Reshaping a minibinder against a SLOG family protein

The target is a SLOG family protein from Monoglobus pectinilyticus, possibly a single domain of it, and the binder has 67 residues. The structures and outcomes here all come from computation, so experiments might tell a different story.

Target sequence: MKCCFCGHGRYWEVPNSIVVLLLETIEYLINYRNVDTFISGGMGEFDRLCESAIGELKKSYPHIKLFLYIPYMTKYLSNNMEYLHKKYDEIIYPELEQVYYKSAIQKRNRIMIDESDFMVAYVRNDKGGARQSYKYAKRSKKIKIINLVEYI

Starting design: MKDLDAYQFVFKVMLFASKNGVPFQNDESQGEAIEDSNHEELEEKFREIFEKYGLTKEFDEFIKELQ

The binder's first helix lies against a helical face of the target. Binder F11 sits among target V19, L23, L49, S52, A53 and E56, with binder Y7, M14 and L15 packing nearby and binder K12 forming a salt bridge to target E56. A binder loop follows, hydrogen bonding to target N16 through V22 and F24, then running along the target's loop from W12 to P15. In the binder's second helix, I34 touches target Y11 and E35 lies near target E45.

1. What does V22G/D27M do in the binder's loop? Result: The mutant is a poorer predicted binder than the starting design. Binder V22 makes a backbone hydrogen bond to target N16, and D27 only grazes target W12. Glycine could make the same bond but may loosen the loop. The mutant has no reliable pose against which to check that idea.

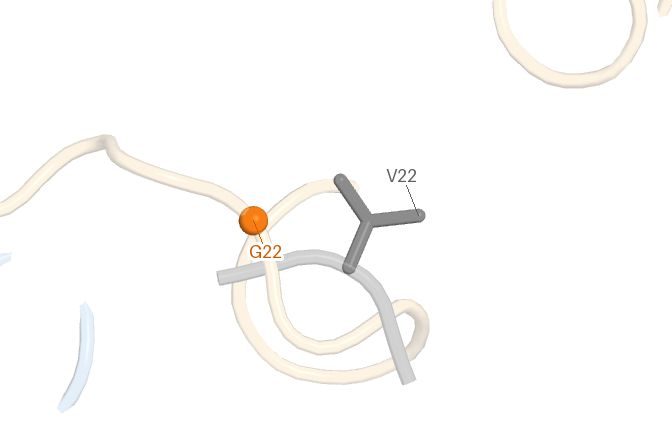
V22G, with no target residue near enough to draw; close-ups show the old side chain in gray, the new in orange and target residues in blue. In every panel, a dashed line is a polar contact in that particular model; the text goes by what most predictions agree on, which may be fewer bonds.

2. How does N26I/E28K fare, at the junction of the loop and second helix? Result: It performs about as well as the starting design in silico and is not kept. Binder I26 rests on target W12 as the asparagine does, and K28 leans more fully on that ring than the glutamate. However, binder F24 stops packing on target N16, while Q25 loses its contact with target P15 and its hydrogen bond to target E13. Gains and losses may cancel.

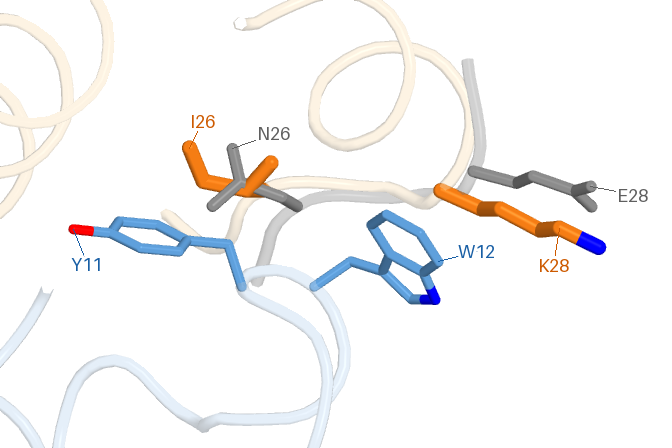
N26I/E28K beside target Y11 and W12.

3. What happens with F11L/K12E in the first helix? Result: This is a far poorer predicted binder, and it cannot be placed with confidence. Leucine offers less surface than binder F11 to the patch around target V19 and L49. Glutamate at 12 would put a negative charge beside target E56, where lysine makes a salt bridge. Either could contribute.

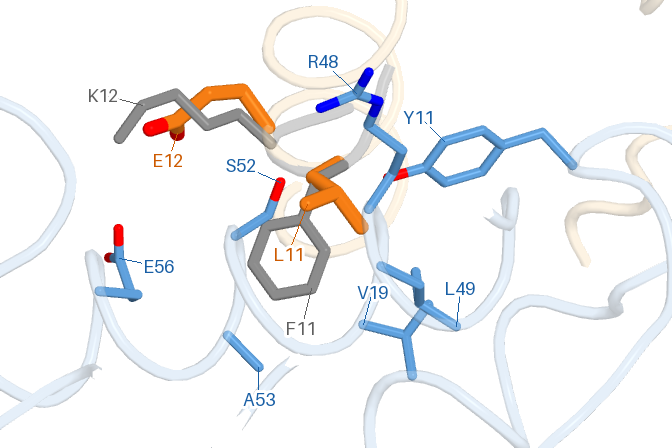
F11L/K12E overlaid on the earlier design's pose, with target V19, L49, S52 and E56 among the residues drawn.

4. What about F11P/F24R, which changes both helix and loop? Result: The mutant underperforms badly in silico. No dependable pose emerges, but proline would remove the F11 ring and probably distort the binder's helix. Arginine also puts a flexible, charged side chain where binder F24 lies against target N16.

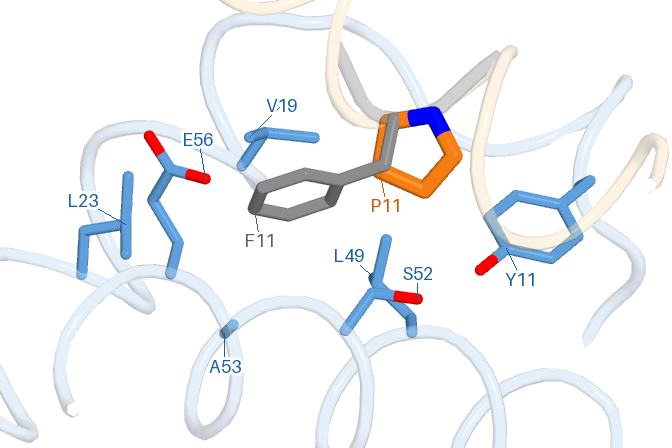
F11P overlaid on the earlier design's pose, near target residues including V19, L23 and L49.

5. How does the first helix respond to F11V/S18V? Result: Predicted binding is poorer, and the pose is uncertain. Valine is probably too short to span the patch that binder F11 covers, while S18 only brushes target N16 and V20. Two beta-branched residues may also make the helix less stable.

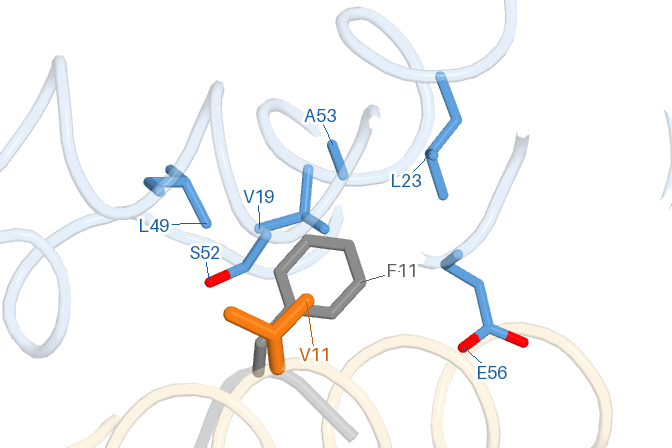
F11V with target V19, L23, L49, S52, A53 and E56.

6. What comes of N26V/E35R, in the loop and second helix? Result: The mutant is a far better predicted binder and becomes the best design so far. Binder E35 faces a like charge in target E45, whereas R35 forms a salt bridge with it. Binder V26 packs on target Y11, where the asparagine touches W12. Binder M14 also reaches target Y11 and L15 reaches target V19, though Q25 loses its bond to target E13. Relieving repulsion and adding nonpolar contact are both plausible causes, and this pair cannot separate them.

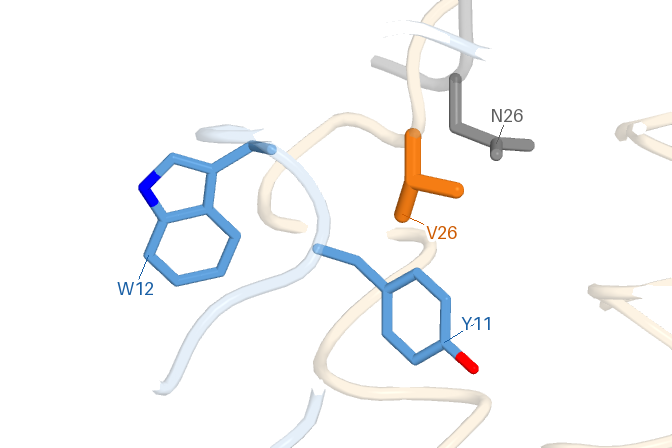
N26V next to target Y11 and W12.

7. What is the effect of Y7F/M14V in the first helix? Result: It heavily underperforms the best design so far in silico. Binder F7 keeps the tyrosine's packing on target Y11, E45 and R48 and adds a backbone hydrogen bond to Y11. The shorter V14 still touches target N16 and V19 but not Y11, and binder L15 slips off V19, although V26 and R35 gain contact with target W12. The missing hydroxyl or methionine's lost reach may matter, but these modest shifts hardly explain so large a drop.

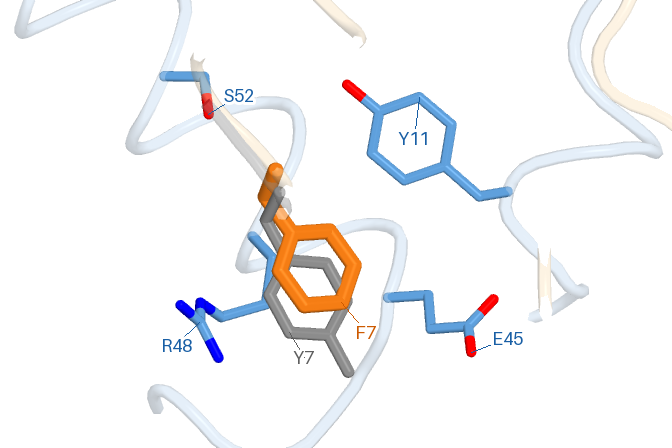
Y7F with target Y11, E45, R48 and S52.

8. Where does L15M/V26Y lead? Result: To a much poorer predicted binder, with no trustworthy pose. Binder L15 packs on target V19 and L23, and V26 on target Y11. Methionine is still nonpolar but more flexible than leucine, and tyrosine may be too bulky for the space between the two loops.

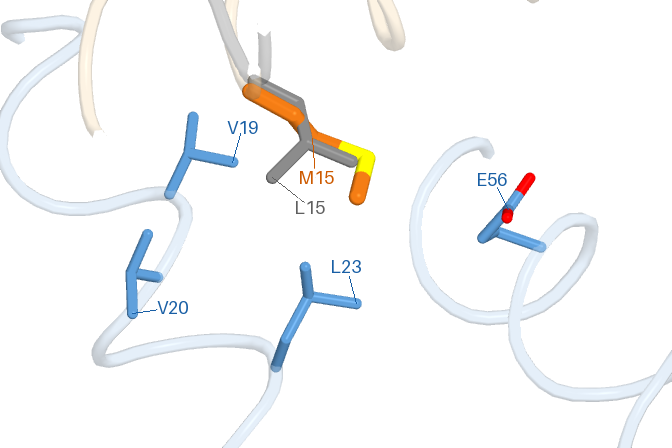
L15M near target V19, V20, L23 and E56.

9. How does Q25L/G31S play out in the loop and second helix? Result: The mutant outperforms the best design so far in silico and takes its place. Binder Q25 hydrogen bonds to the backbone of target W12 and packs on W12, V14 and P15, whereas L25 lies on E13 and P15. Next door, binder V26 gains a backbone-to-backbone hydrogen bond with target V14. Binder S31 bonds to target E45, where glycine has no steady contact, and may also firm up the helix. Together these seem to outweigh binder V10 and M14 leaving target Y11.

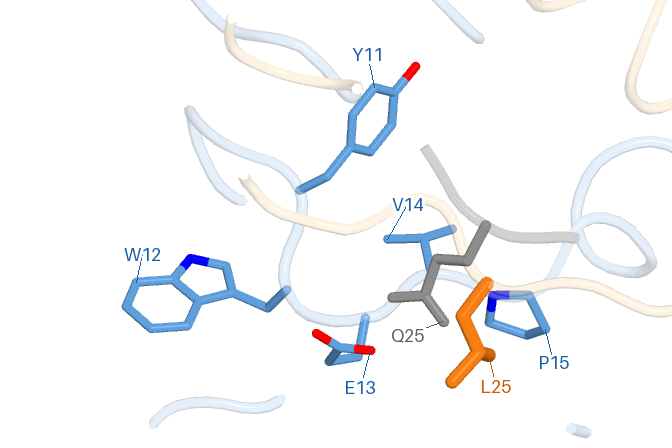
Q25L along target Y11, W12, E13, V14 and P15.

10. What does Q8E/Q30I do, with one change in each helix? Result: This is a better predicted binder, and both changes are carried forward. The contacts do not explain why. Binder position 8 only skims target S52 before and after, position 30 has no steady contact either way, and the salt bridge from binder K12 to target E56 disappears.

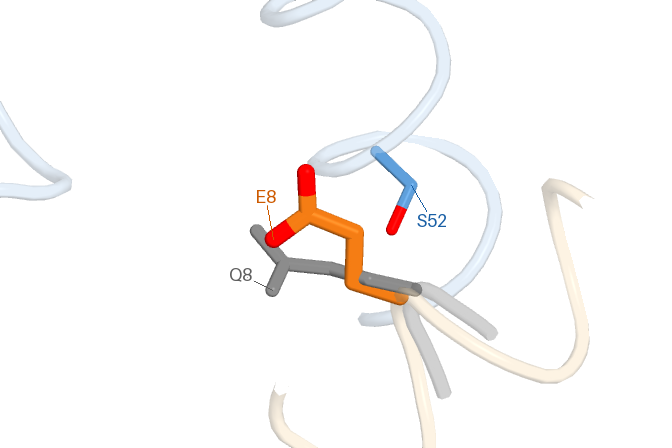
Q8E beside target S52.

11. What follows from D5A/L15K? Result: The mutant falls far behind the best design so far in silico and has no clear pose. Binder D5, just ahead of the first helix, makes no lasting contact with the target. Lysine at 15 brings a charge to where leucine covers nonpolar target V19 and L23, which may be costly, though an effect of D5A on the binder's fold cannot be excluded.

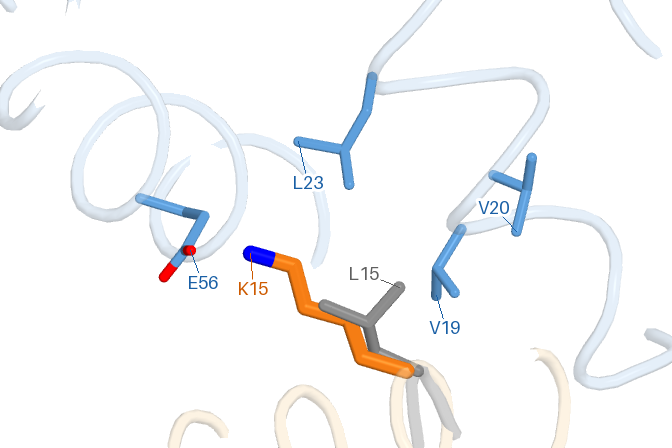
L15K overlaid on the earlier design's pose, with target V19, V20, L23 and E56.

12. How does the loop take L25Q/V26I? Result: It is a poorer predicted binder. The restored binder Q25 touches target V14 as well as P15, while I26 keeps the backbone bond to V14 but loses valine's packing there. Leucine may suit the nonpolar ring of P15 better, or isoleucine may fit less neatly.

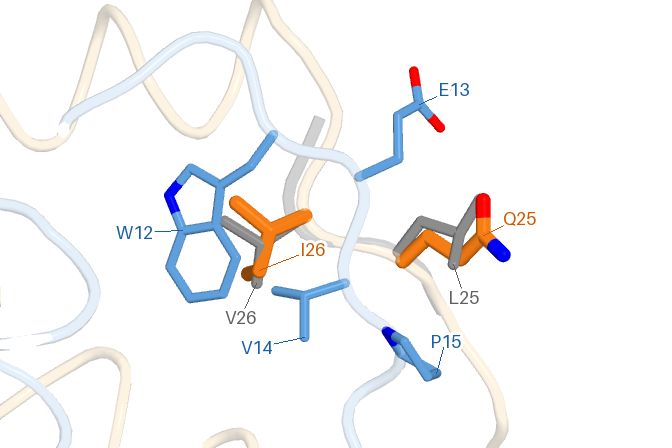
V26I and L25Q with target W12, E13, V14 and P15.

13. And what if the pair is L15K/V26I? Result: The mutant underperforms in silico. Binder K15 still packs on target V19 and L23 and adds a salt bridge to E56. Binder I26 keeps valine's contacts with target V14, adding packing on Y11 and a backbone bond to E13. The contacts therefore do not account for the decline, although partly burying lysine's charge could carry a cost.

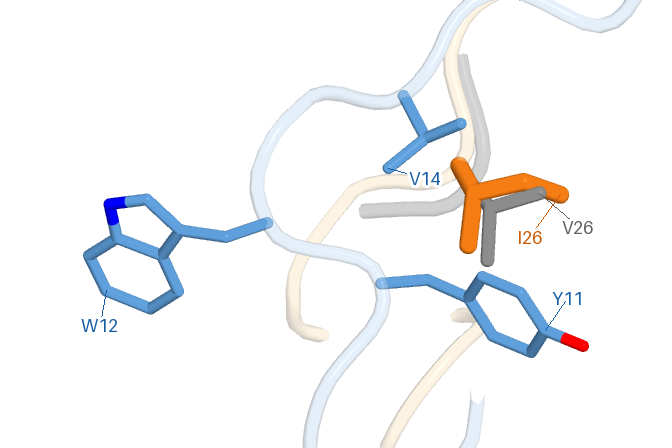
V26I near target Y11, W12 and V14.

14. What happens when F11Y/F24H swaps two aromatic rings? Result: Predicted binding is far poorer. Binder Y11 keeps most of phenylalanine's contacts but loses target L23, perhaps because its hydroxyl suits that nonpolar spot badly. Binder H24 rests on target P15, giving up F24's packing and hydrogen bonds to N16. Binder M14 and S18 also lose contacts with N16, and new packing elsewhere, including binder A17 on N16, apparently does not compensate.

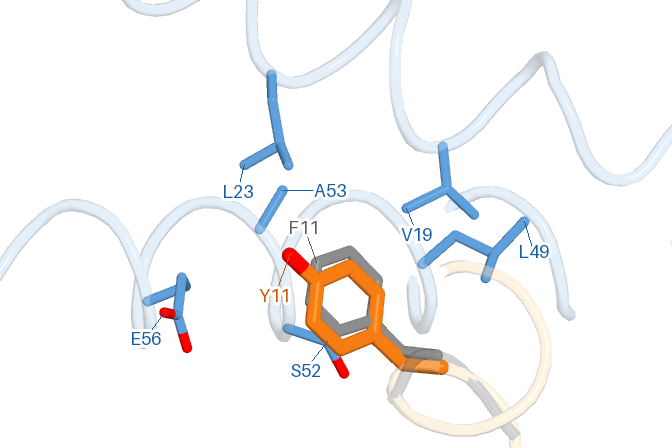
F11Y among target V19, L23, L49, S52, A53 and E56.

15. How does F24H/R35M compare? Result: The mutant underperforms by a wide margin in silico. Binder H24 again leaves target N16 for P15, and S18 again loses its bond to the N16 backbone. In the best design so far, binder R35 now lies near the like-charged target R10, and M35 has no steady contact. Binder K12 regains its bridge to target E56. The pattern shared with mutant 14 suggests that histidine disrupts the bonding around N16, though it is never tried alone.

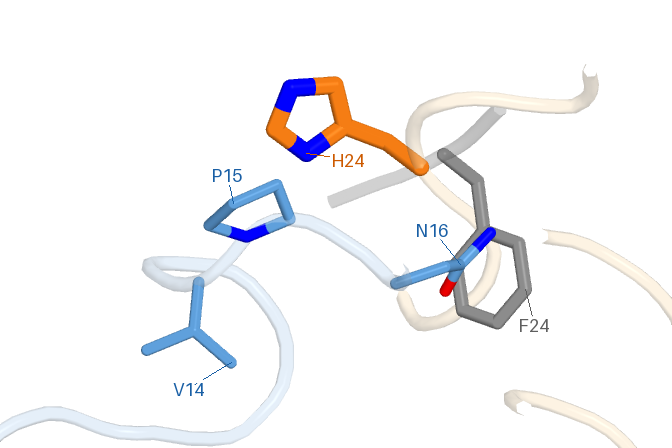
F24H beside target V14, P15 and N16.

16. What does F11W/D27M bring? Result: It is a much poorer predicted binder, without a convincing pose. Tryptophan may be too large for the space that binder F11 fills. Binder D27 has only glancing contact with target W12 and E13, but D27M also appears in mutant 1, which has no reliable pose either, so it may share responsibility.

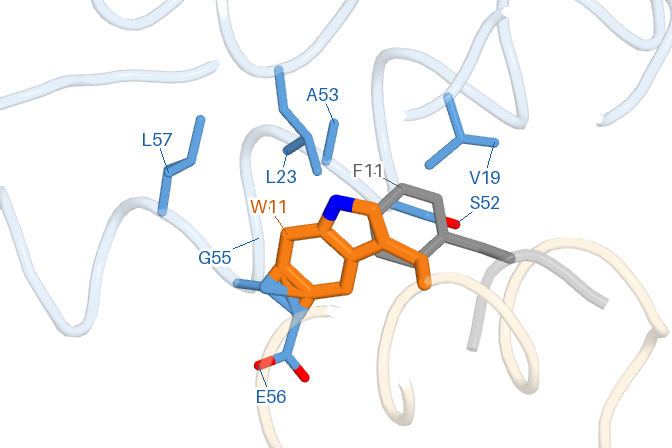
F11W with target V19, L23, S52, A53, G55, E56 and L57.

17. What is the outcome of F11L/E28K? Result: In silico, it trails far behind the best design so far. Binder L11 holds target V19, L49 and S52 but falls short of L23, A53 and E56. Binder K28 only grazes target Y11, on which the glutamate packs. Binder S18 loses its bond to the target N16 backbone, while K12 bridges to target E56 and S31 touches target Y11. An underfilled patch at position 11 is a likely factor, as in mutant 3.

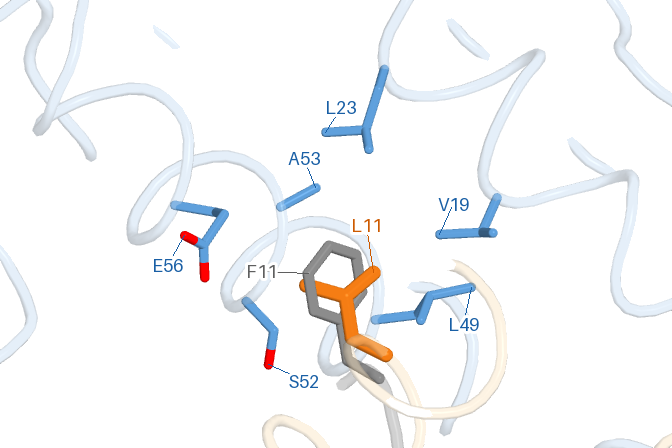
F11L against target V19, L23, L49, S52, A53 and E56.

18. How does D5W/F11M do? Result: The mutant is a far poorer predicted binder. Neither residue at binder position 5 contacts the target steadily. Binder M11 covers most of phenylalanine's patch but misses target L23, as tyrosine and leucine do. A flexible chain seems a weak substitute for the flat ring, though D5W could act indirectly.

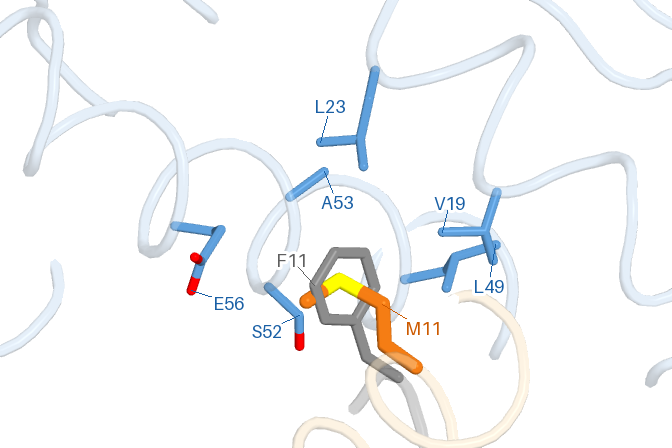
F11M facing target V19, L23, L49, S52, A53 and E56.

The best design overall is mutant 10, which carries Q8E/Q25L/N26V/Q30I/G31S/E35R. It is a far better predicted binder than the starting design, and its interface is modelled with confidence.

Final design: MKDLDAYEFVFKVMLFASKNGVPFLVDESISEAIRDSNHEELEEKFREIFEKYGLTKEFDEFIKELQ

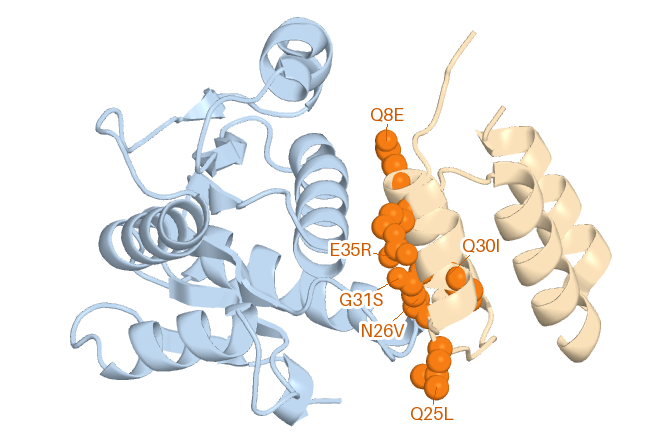
The whole final complex, with the target in pale blue, the binder in pale orange and side chains that differ from the start as orange spheres.

So what does this target want from a binder? Every mutant carries two changes, so the case for any single residue is an inference. The predictions most consistently favor phenylalanine at binder position 11, spanning target V19, L23, L49, S52, A53 and E56. Every mutant with a smaller, larger, more polar or more flexible residue there fares worse. Around it, they favor long or branched nonpolar side chains, M14 and L15, over target V19, and tyrosine at 7 against target E45 and R48.

Along the loop, the predictions favor hydrogen bonds to target N16 from binder S18 and the backbones of V22 and F24, with phenylalanine kept at 24. They also favor leucine at 25 on target P15, and a compact valine at 26 pairing backbones with target V14. In the second helix, binder E28 packs on target Y11 and the small, polar S31 bonds to target E45. Arginine is favored over glutamate at 35, although its bridge to E45 does not persist and it ends up near target R10.

The predictions argue against replacing binder F11 or F24, putting a charge at 15, or adding bulk at 26. They also give little reason to chase a salt bridge to target E56, since the best design lacks one and several poorer predicted binders have it.